Engineer: The target is a guanylate kinase-like domain-containing protein from the Patescibacteria group: MANNLFIISGPSGAGKDSVIRGLKKILPIKQLITTVSRPIRAGERQGRPYYFITKKQFKKNIKLNKFFEYDLHYNNYYGLTYQEINKTKGSKKIFYWQAEYQGVITAKKKRPEIIAIFINSPLKILIARMRQRETKMDEKIFKQRVNDTKEWLKHLAIYDYVVNNKQGKLDQTIKKVANIIRKNQKSIIDKK

The starting design is a 64-residue minibinder: FRIEDIVAVKVFRKRDDGKTYPWFAFLGRDGSPLAYVRLDLDLSDPEDRESAREYLEILEEALR

Where do they meet?

Analyst: The binder's third strand pairs with the target backbone at Asp160 and Val162. Its helix and Phe26 cover a neighbouring target patch that includes Trp152, Leu153 and Leu156. Every structure and binding effect here is inferred by computation, not observed.

Engineer: Binder Val37, on the third strand, rests against target Leu156, Tyr159 and Tyr161. What happens to binding with Val37 to Arg?

Analyst: It is predicted to go down, so the starting design remains our reference. The binder shifts, and arginine hydrogen-bonds to the target backbone at Ala157 and Tyr159. A long, charged side chain probably fits this hydrophobic patch less well.

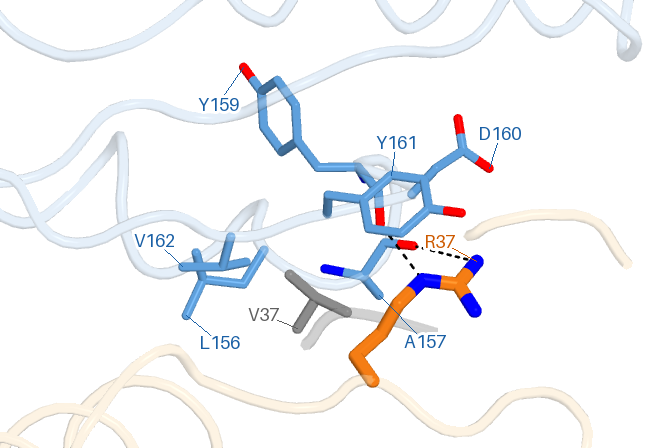
Val37 to Arg, with the old side chain gray, the new one orange and target residues, including Leu156, Tyr159 and Tyr161, blue. Dashes in these pictures mark polar contacts in a single prediction; some don't hold up in repeat predictions, and the text doesn't count them.

Engineer: In the binder's helix, Leu59 touches target Leu153 and Leu156, while Glu61 has no lasting contact. True or false: Leu59 to Phe with Glu61 to Gln weakens binding.

Analyst: False; predicted binding barely shifts, and the reference stays. Phe59 meets target Lys154 in an altered pose, and Gln61 remains free. Gains and losses elsewhere may cancel.

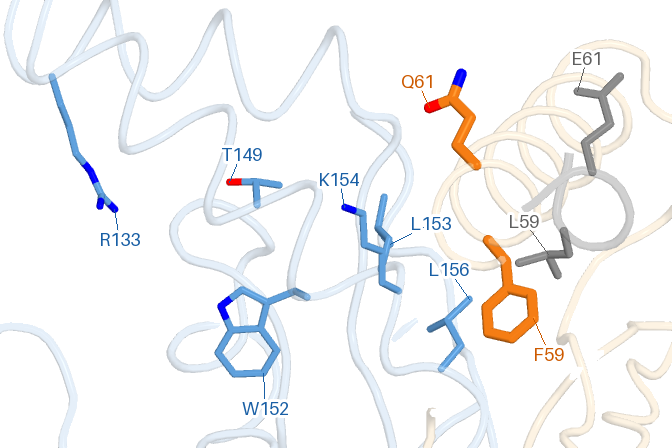
Leu59 to Phe and Glu61 to Gln, with target Leu153, Lys154 and Leu156.

Engineer: On the third strand, Ala35 grazes target Ala157 and Leu39 sits against target Val162. Assume Ala35 to Val and Leu39 to Phe are introduced. Is binding predicted to drop?

Analyst: Yes, steeply, and no reliable pose emerges. The larger side chains may crowd the interface, but their effects can't be separated.

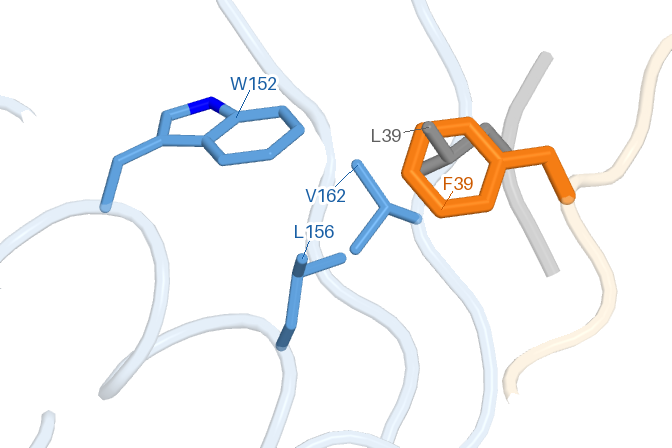
Leu39 to Phe, with target Trp152, Leu156 and Val162.

Engineer: First-strand Asp16 forms a salt bridge with target Lys183, and second-strand Trp23 brushes target Asp160 and Tyr161. What happens with Asp16 to Glu plus Trp23 to Tyr?

Analyst: Predicted binding stays about put, so neither is kept. The pose moves and Tyr23 has no steady partner, but Glu16 preserves the salt bridge, presumably because it keeps the charge.

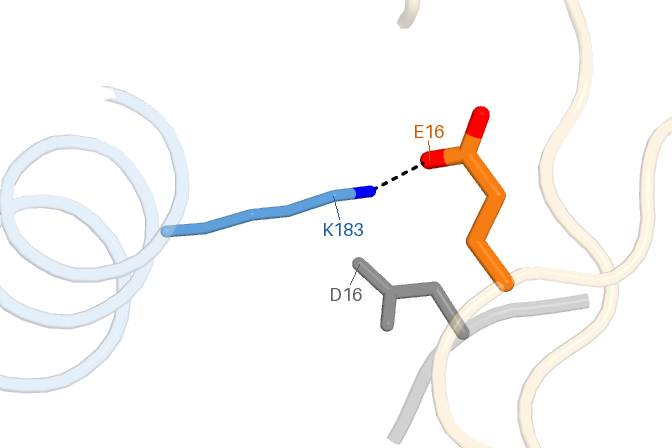
Asp16 to Glu, with target Lys183.

Engineer: Binder Arg38 pairs its backbone with target Asp160 and Val162, and helix residue Tyr55 leans on target Trp152. True or false: Arg38 to Pro with Tyr55 to Leu weakens binding.

Analyst: True, it is predicted to be far weaker, with no dependable placement. Proline lacks the amide hydrogen used in strand pairing, and leucine removes an aromatic ring. Either could be responsible.

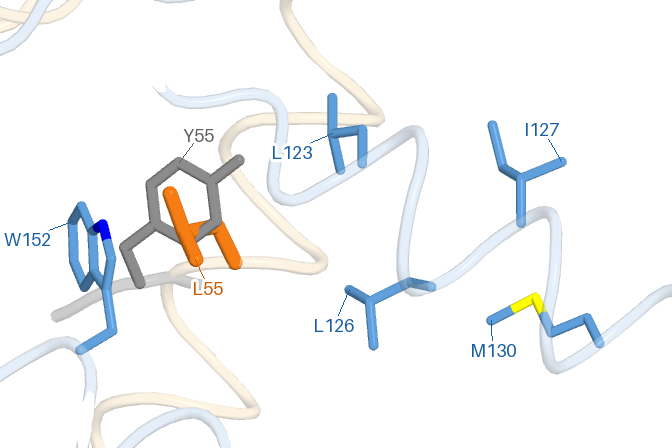
Tyr55 to Leu, with target Leu123, Met130 and Trp152.

Engineer: Loop residue Asp17 hydrogen-bonds to target Asn179, while helix residue Glu54 has no stable contact. Given Asp17 to Lys and Glu54 to Tyr, is binding predicted to drop?

Analyst: Yes, sharply, leaving the pose uncertain. The charge reversal or the added ring might be the cause.

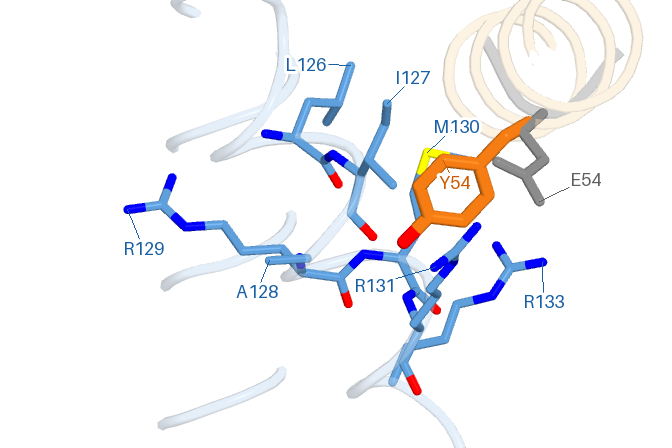
Glu54 to Tyr, laid onto the reference pose, with target Ile127, Met130 and Arg133.

Engineer: What happens when Leu39 to Arg, at the contact with target Val162, joins Glu54 to Asp, at that unengaged helix position?

Analyst: Modelled binding goes far down, without a trustworthy pose. Burying a charge among hydrophobic residues is a plausible cost, though this variant doesn't isolate it.

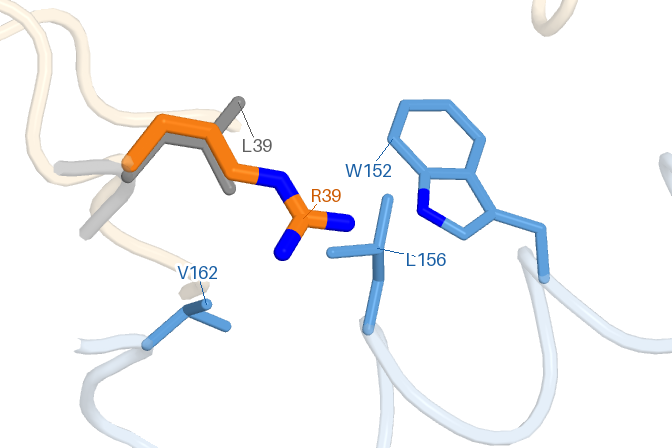
Leu39 to Arg, laid onto the reference pose, with target Trp152, Leu156 and Val162.

Engineer: True or false: Asp17 to Ser alone, at the hydrogen bond to target Asn179, makes a weaker binder.

Analyst: True, a much weaker one is predicted, and its placement is unresolved. The loop may depend on aspartate's charge or reach, which would also fit the lysine variant.

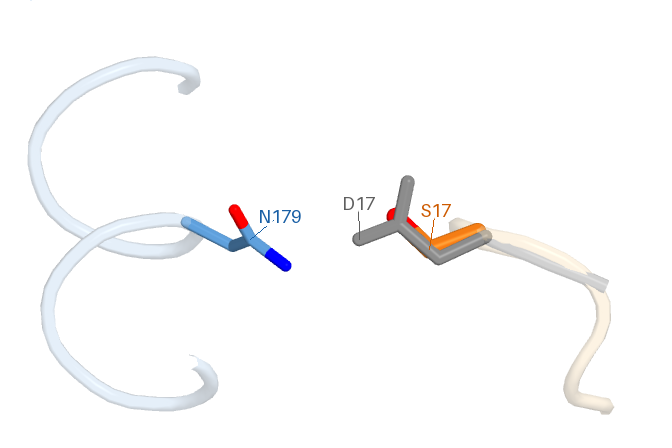
Asp17 to Ser, laid onto the reference pose, with target Asn179.

Engineer: Assume Tyr55 to Lys replaces the ring lying against target Trp152. Is binding predicted to drop?

Analyst: Yes, heavily, and no convincing complex forms. A flexible, charged chain probably can't replace a broad ring on this nonpolar surface.

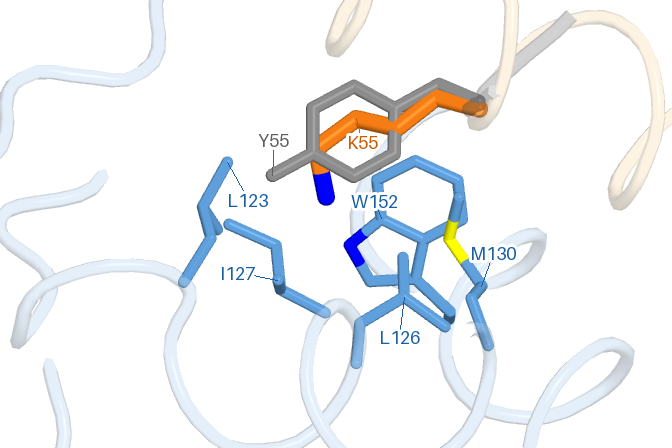
Tyr55 to Lys, laid onto the reference pose, with target Leu123, Met130 and Trp152.

Engineer: The binder's terminal Phe1 touches target Ala157, and Leu39 touches target Val162. What happens with Phe1 to Trp and Leu39 to Gly?

Analyst: Binding is expected to fall a long way, with no clear pose. Glycine removes the side chain and may loosen the strand, though the larger tryptophan could contribute.

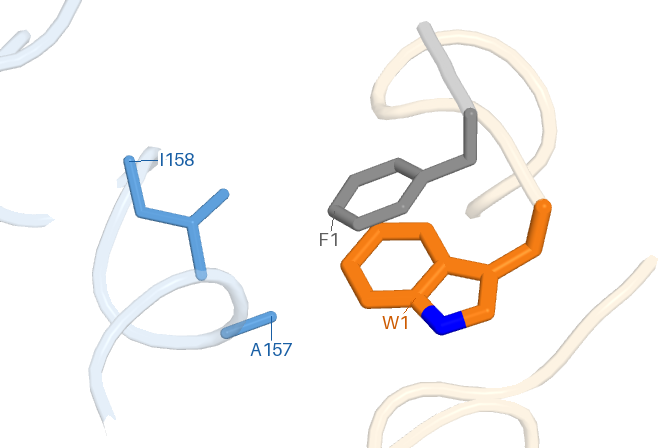
Phe1 to Trp, with target Ala157 and Ile158.

Engineer: Loop residue Ile3 contacts target Leu153 and Lys154, and the strand-pairing Arg38 lies along target Tyr161. True or false: Ile3 to Val with Arg38 to Gln weakens binding.

Analyst: True, by prediction. In a shifted pose, Val3 retains only target Lys154, and Gln38 loses the backbone hydrogen bonds. Arginine's packing may help hold the strands together, but both replacements could matter.

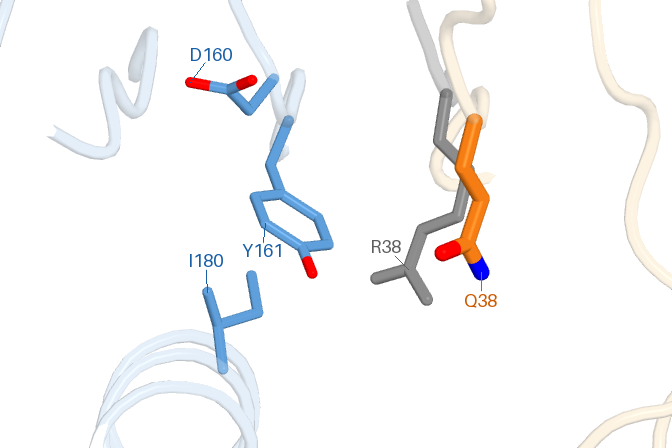
Arg38 to Gln, with target Asp160, Tyr161 and Ile180.

Engineer: Second-strand Phe26 covers target Leu153, Leu156 and Ala157. Loop residue Asp40 touches target Val163, bonds to the Asn164 backbone and forms a salt bridge with Lys176. With Phe26 to Asp and Asp40 to Met, is binding predicted to drop?

Analyst: Yes. As the binder moves, Met40 gains backbone pairing with target Val162 and packing against Ile180, but Asp26 holds no contact. Losing the ring may outweigh those gains.

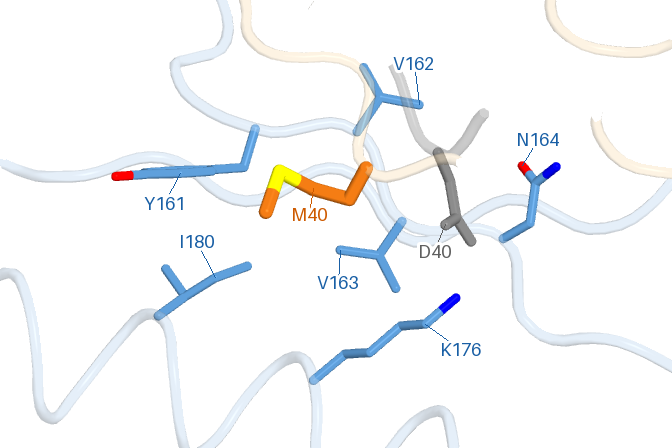
Asp40 to Met, with target Val162, Val163, Lys176 and Ile180.

Engineer: Helix residue Glu57 has no persistent target contact. What happens in the Glu57 to Phe variant?

Analyst: Predicted binding goes far down, and the pose is undetermined. The contacts don't explain this.

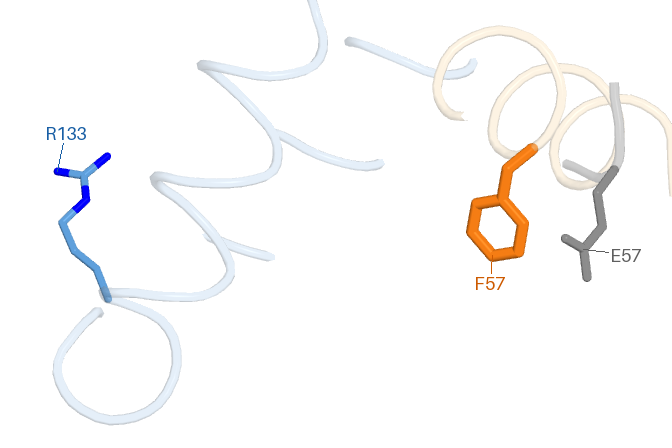
Glu57 to Phe, with target Arg133.

Engineer: True or false: Asp40 to Glu, at the loop position touching target Val163, Asn164 and Lys176, weakens binding.

Analyst: False, it is predicted to bind more strongly, and this becomes the reference. The pose shifts, and Glu40 pairs its backbone with target Val162, lies against Val163 and Ile180, and makes a backbone-mediated hydrogen bond with Lys176. The extra methylene may improve the fit while keeping an acid near that lysine.

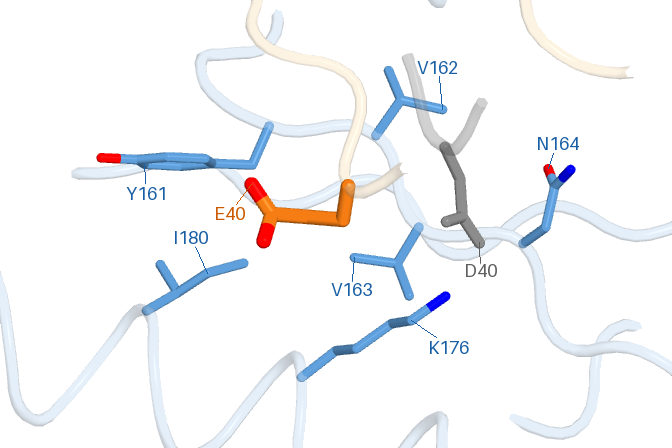
Asp40 to Glu, with target Val162, Val163, Lys176 and Ile180.

Engineer: Loop residue Ile6 skims target Ala157. Assume Ile6 to Met comes with Glu40 to Ile, at those new contacts. Is binding predicted to drop?

Analyst: Yes, greatly, so Glu40 stays. Ile40 keeps the pairing with target Val162 and touches Tyr161, Val163, Lys176 and Ile180, while Met6 settles against target Ala157. These contacts hardly explain so large a loss; the missing charge is one possibility.

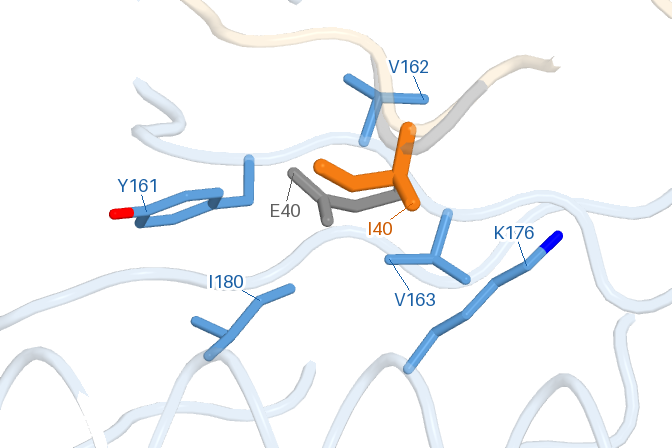
Glu40 to Ile, with target Tyr161, Val163, Lys176 and Ile180.

Engineer: What happens with Ile6 to Val, at that light contact with target Ala157, plus Ala52 to Leu, at a helix position with no steady partner?

Analyst: Predicted binding goes up, and both join the reference. Neither residue gains a contact, but binder Ile3 reaches target His155, Glu47 reaches target Lys166, and Glu54 bonds to target Leu123. The benefit may be indirect, through packing within the binder, and can't be assigned to either replacement.

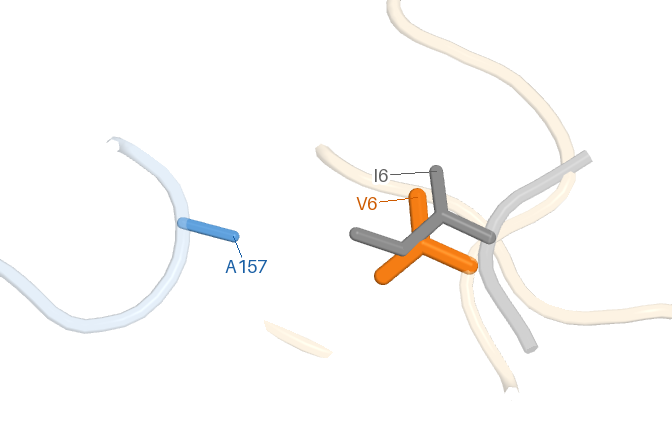
Ile6 to Val, with target Ala157.

Engineer: Glu54 now touches target Leu123 and hydrogen-bonds to its backbone. True or false: Glu54 to Ile weakens binding.

Analyst: True, computed binding is weaker, and the reference holds. Ile54 has no lasting contact, probably because its side chain cannot accept that hydrogen bond.

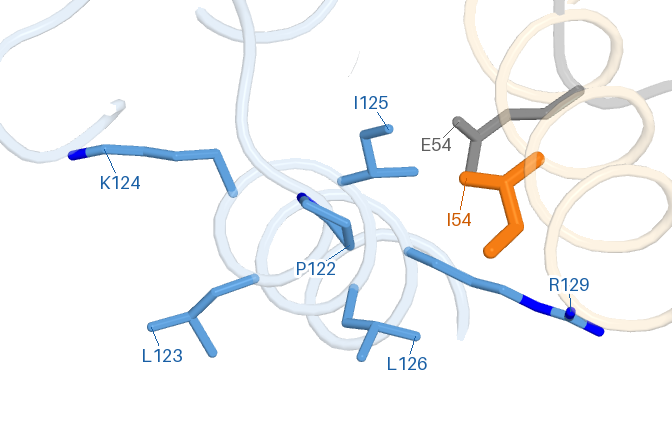
Glu54 to Ile, with target Pro122, Leu123 and Lys124.

Engineer: Helix residue Leu59 now rests on target Lys154. Given Leu59 to Ile, is binding predicted to drop?

Analyst: No, it's predicted to stay about level, and leucine is retained. Ile59 only grazes target Leu153 and Leu156. Together with the phenylalanine variant, this suggests the position accepts several hydrophobic shapes.

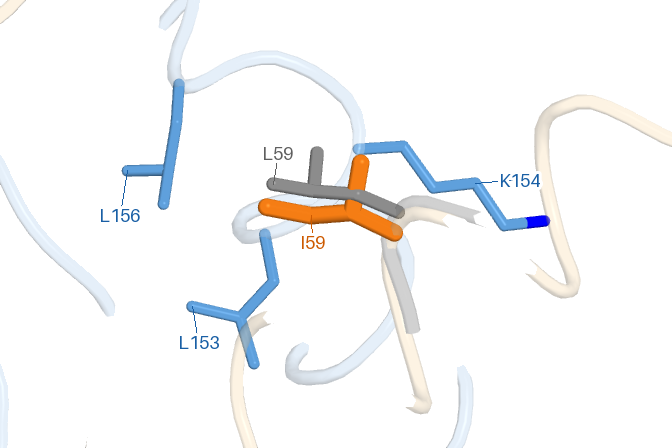
Leu59 to Ile, with target Leu153, Lys154 and Leu156.

Engineer: Which design is best overall?

Analyst: The one carrying Ile6 to Val, Asp40 to Glu and Ala52 to Leu. It is predicted to bind far better than the start, with a confidently modelled interface: FRIEDVVAVKVFRKRDDGKTYPWFAFLGRDGSPLAYVRLELDLSDPEDRESLREYLEILEEALR

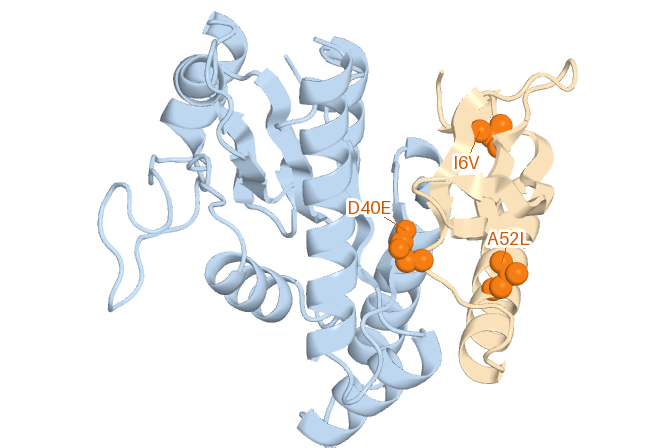
The final complex, with the target pale blue, the binder pale orange and side chains that differ from the start as orange spheres.

Engineer: What does this target want from a binder?

Analyst: The predictions favor a strand paired with target Asp160 and Val162. It carries compact, hydrophobic Val37, then Arg38 along target Tyr161 and aliphatic Leu39 against target Val162, although positions 38 and 39 change only in double variants. Just beyond it, glutamate is preferred to aspartate at position 40.

They also favor aromatic Phe26 and Tyr55 over the hydrophobic patch around target Leu156, with Tyr55 also hydrogen-bonding to target Asn120 and Asn164. Acids suit the edges: Asp17 near target Lys183, Glu54 at the backbone of target Leu123, and Asp45 and Asp48, neither of them varied, bridging to target Lys166. Val6 and Leu52 appear to help as a pair.

They disfavor positive charge at binder positions 37 and 55, and removing the acids at 17, 54 or even the noncontacting 57. Less certainly, they argue against proline at 38, aspartate at 26, and a bulky, charged or absent side chain at 39.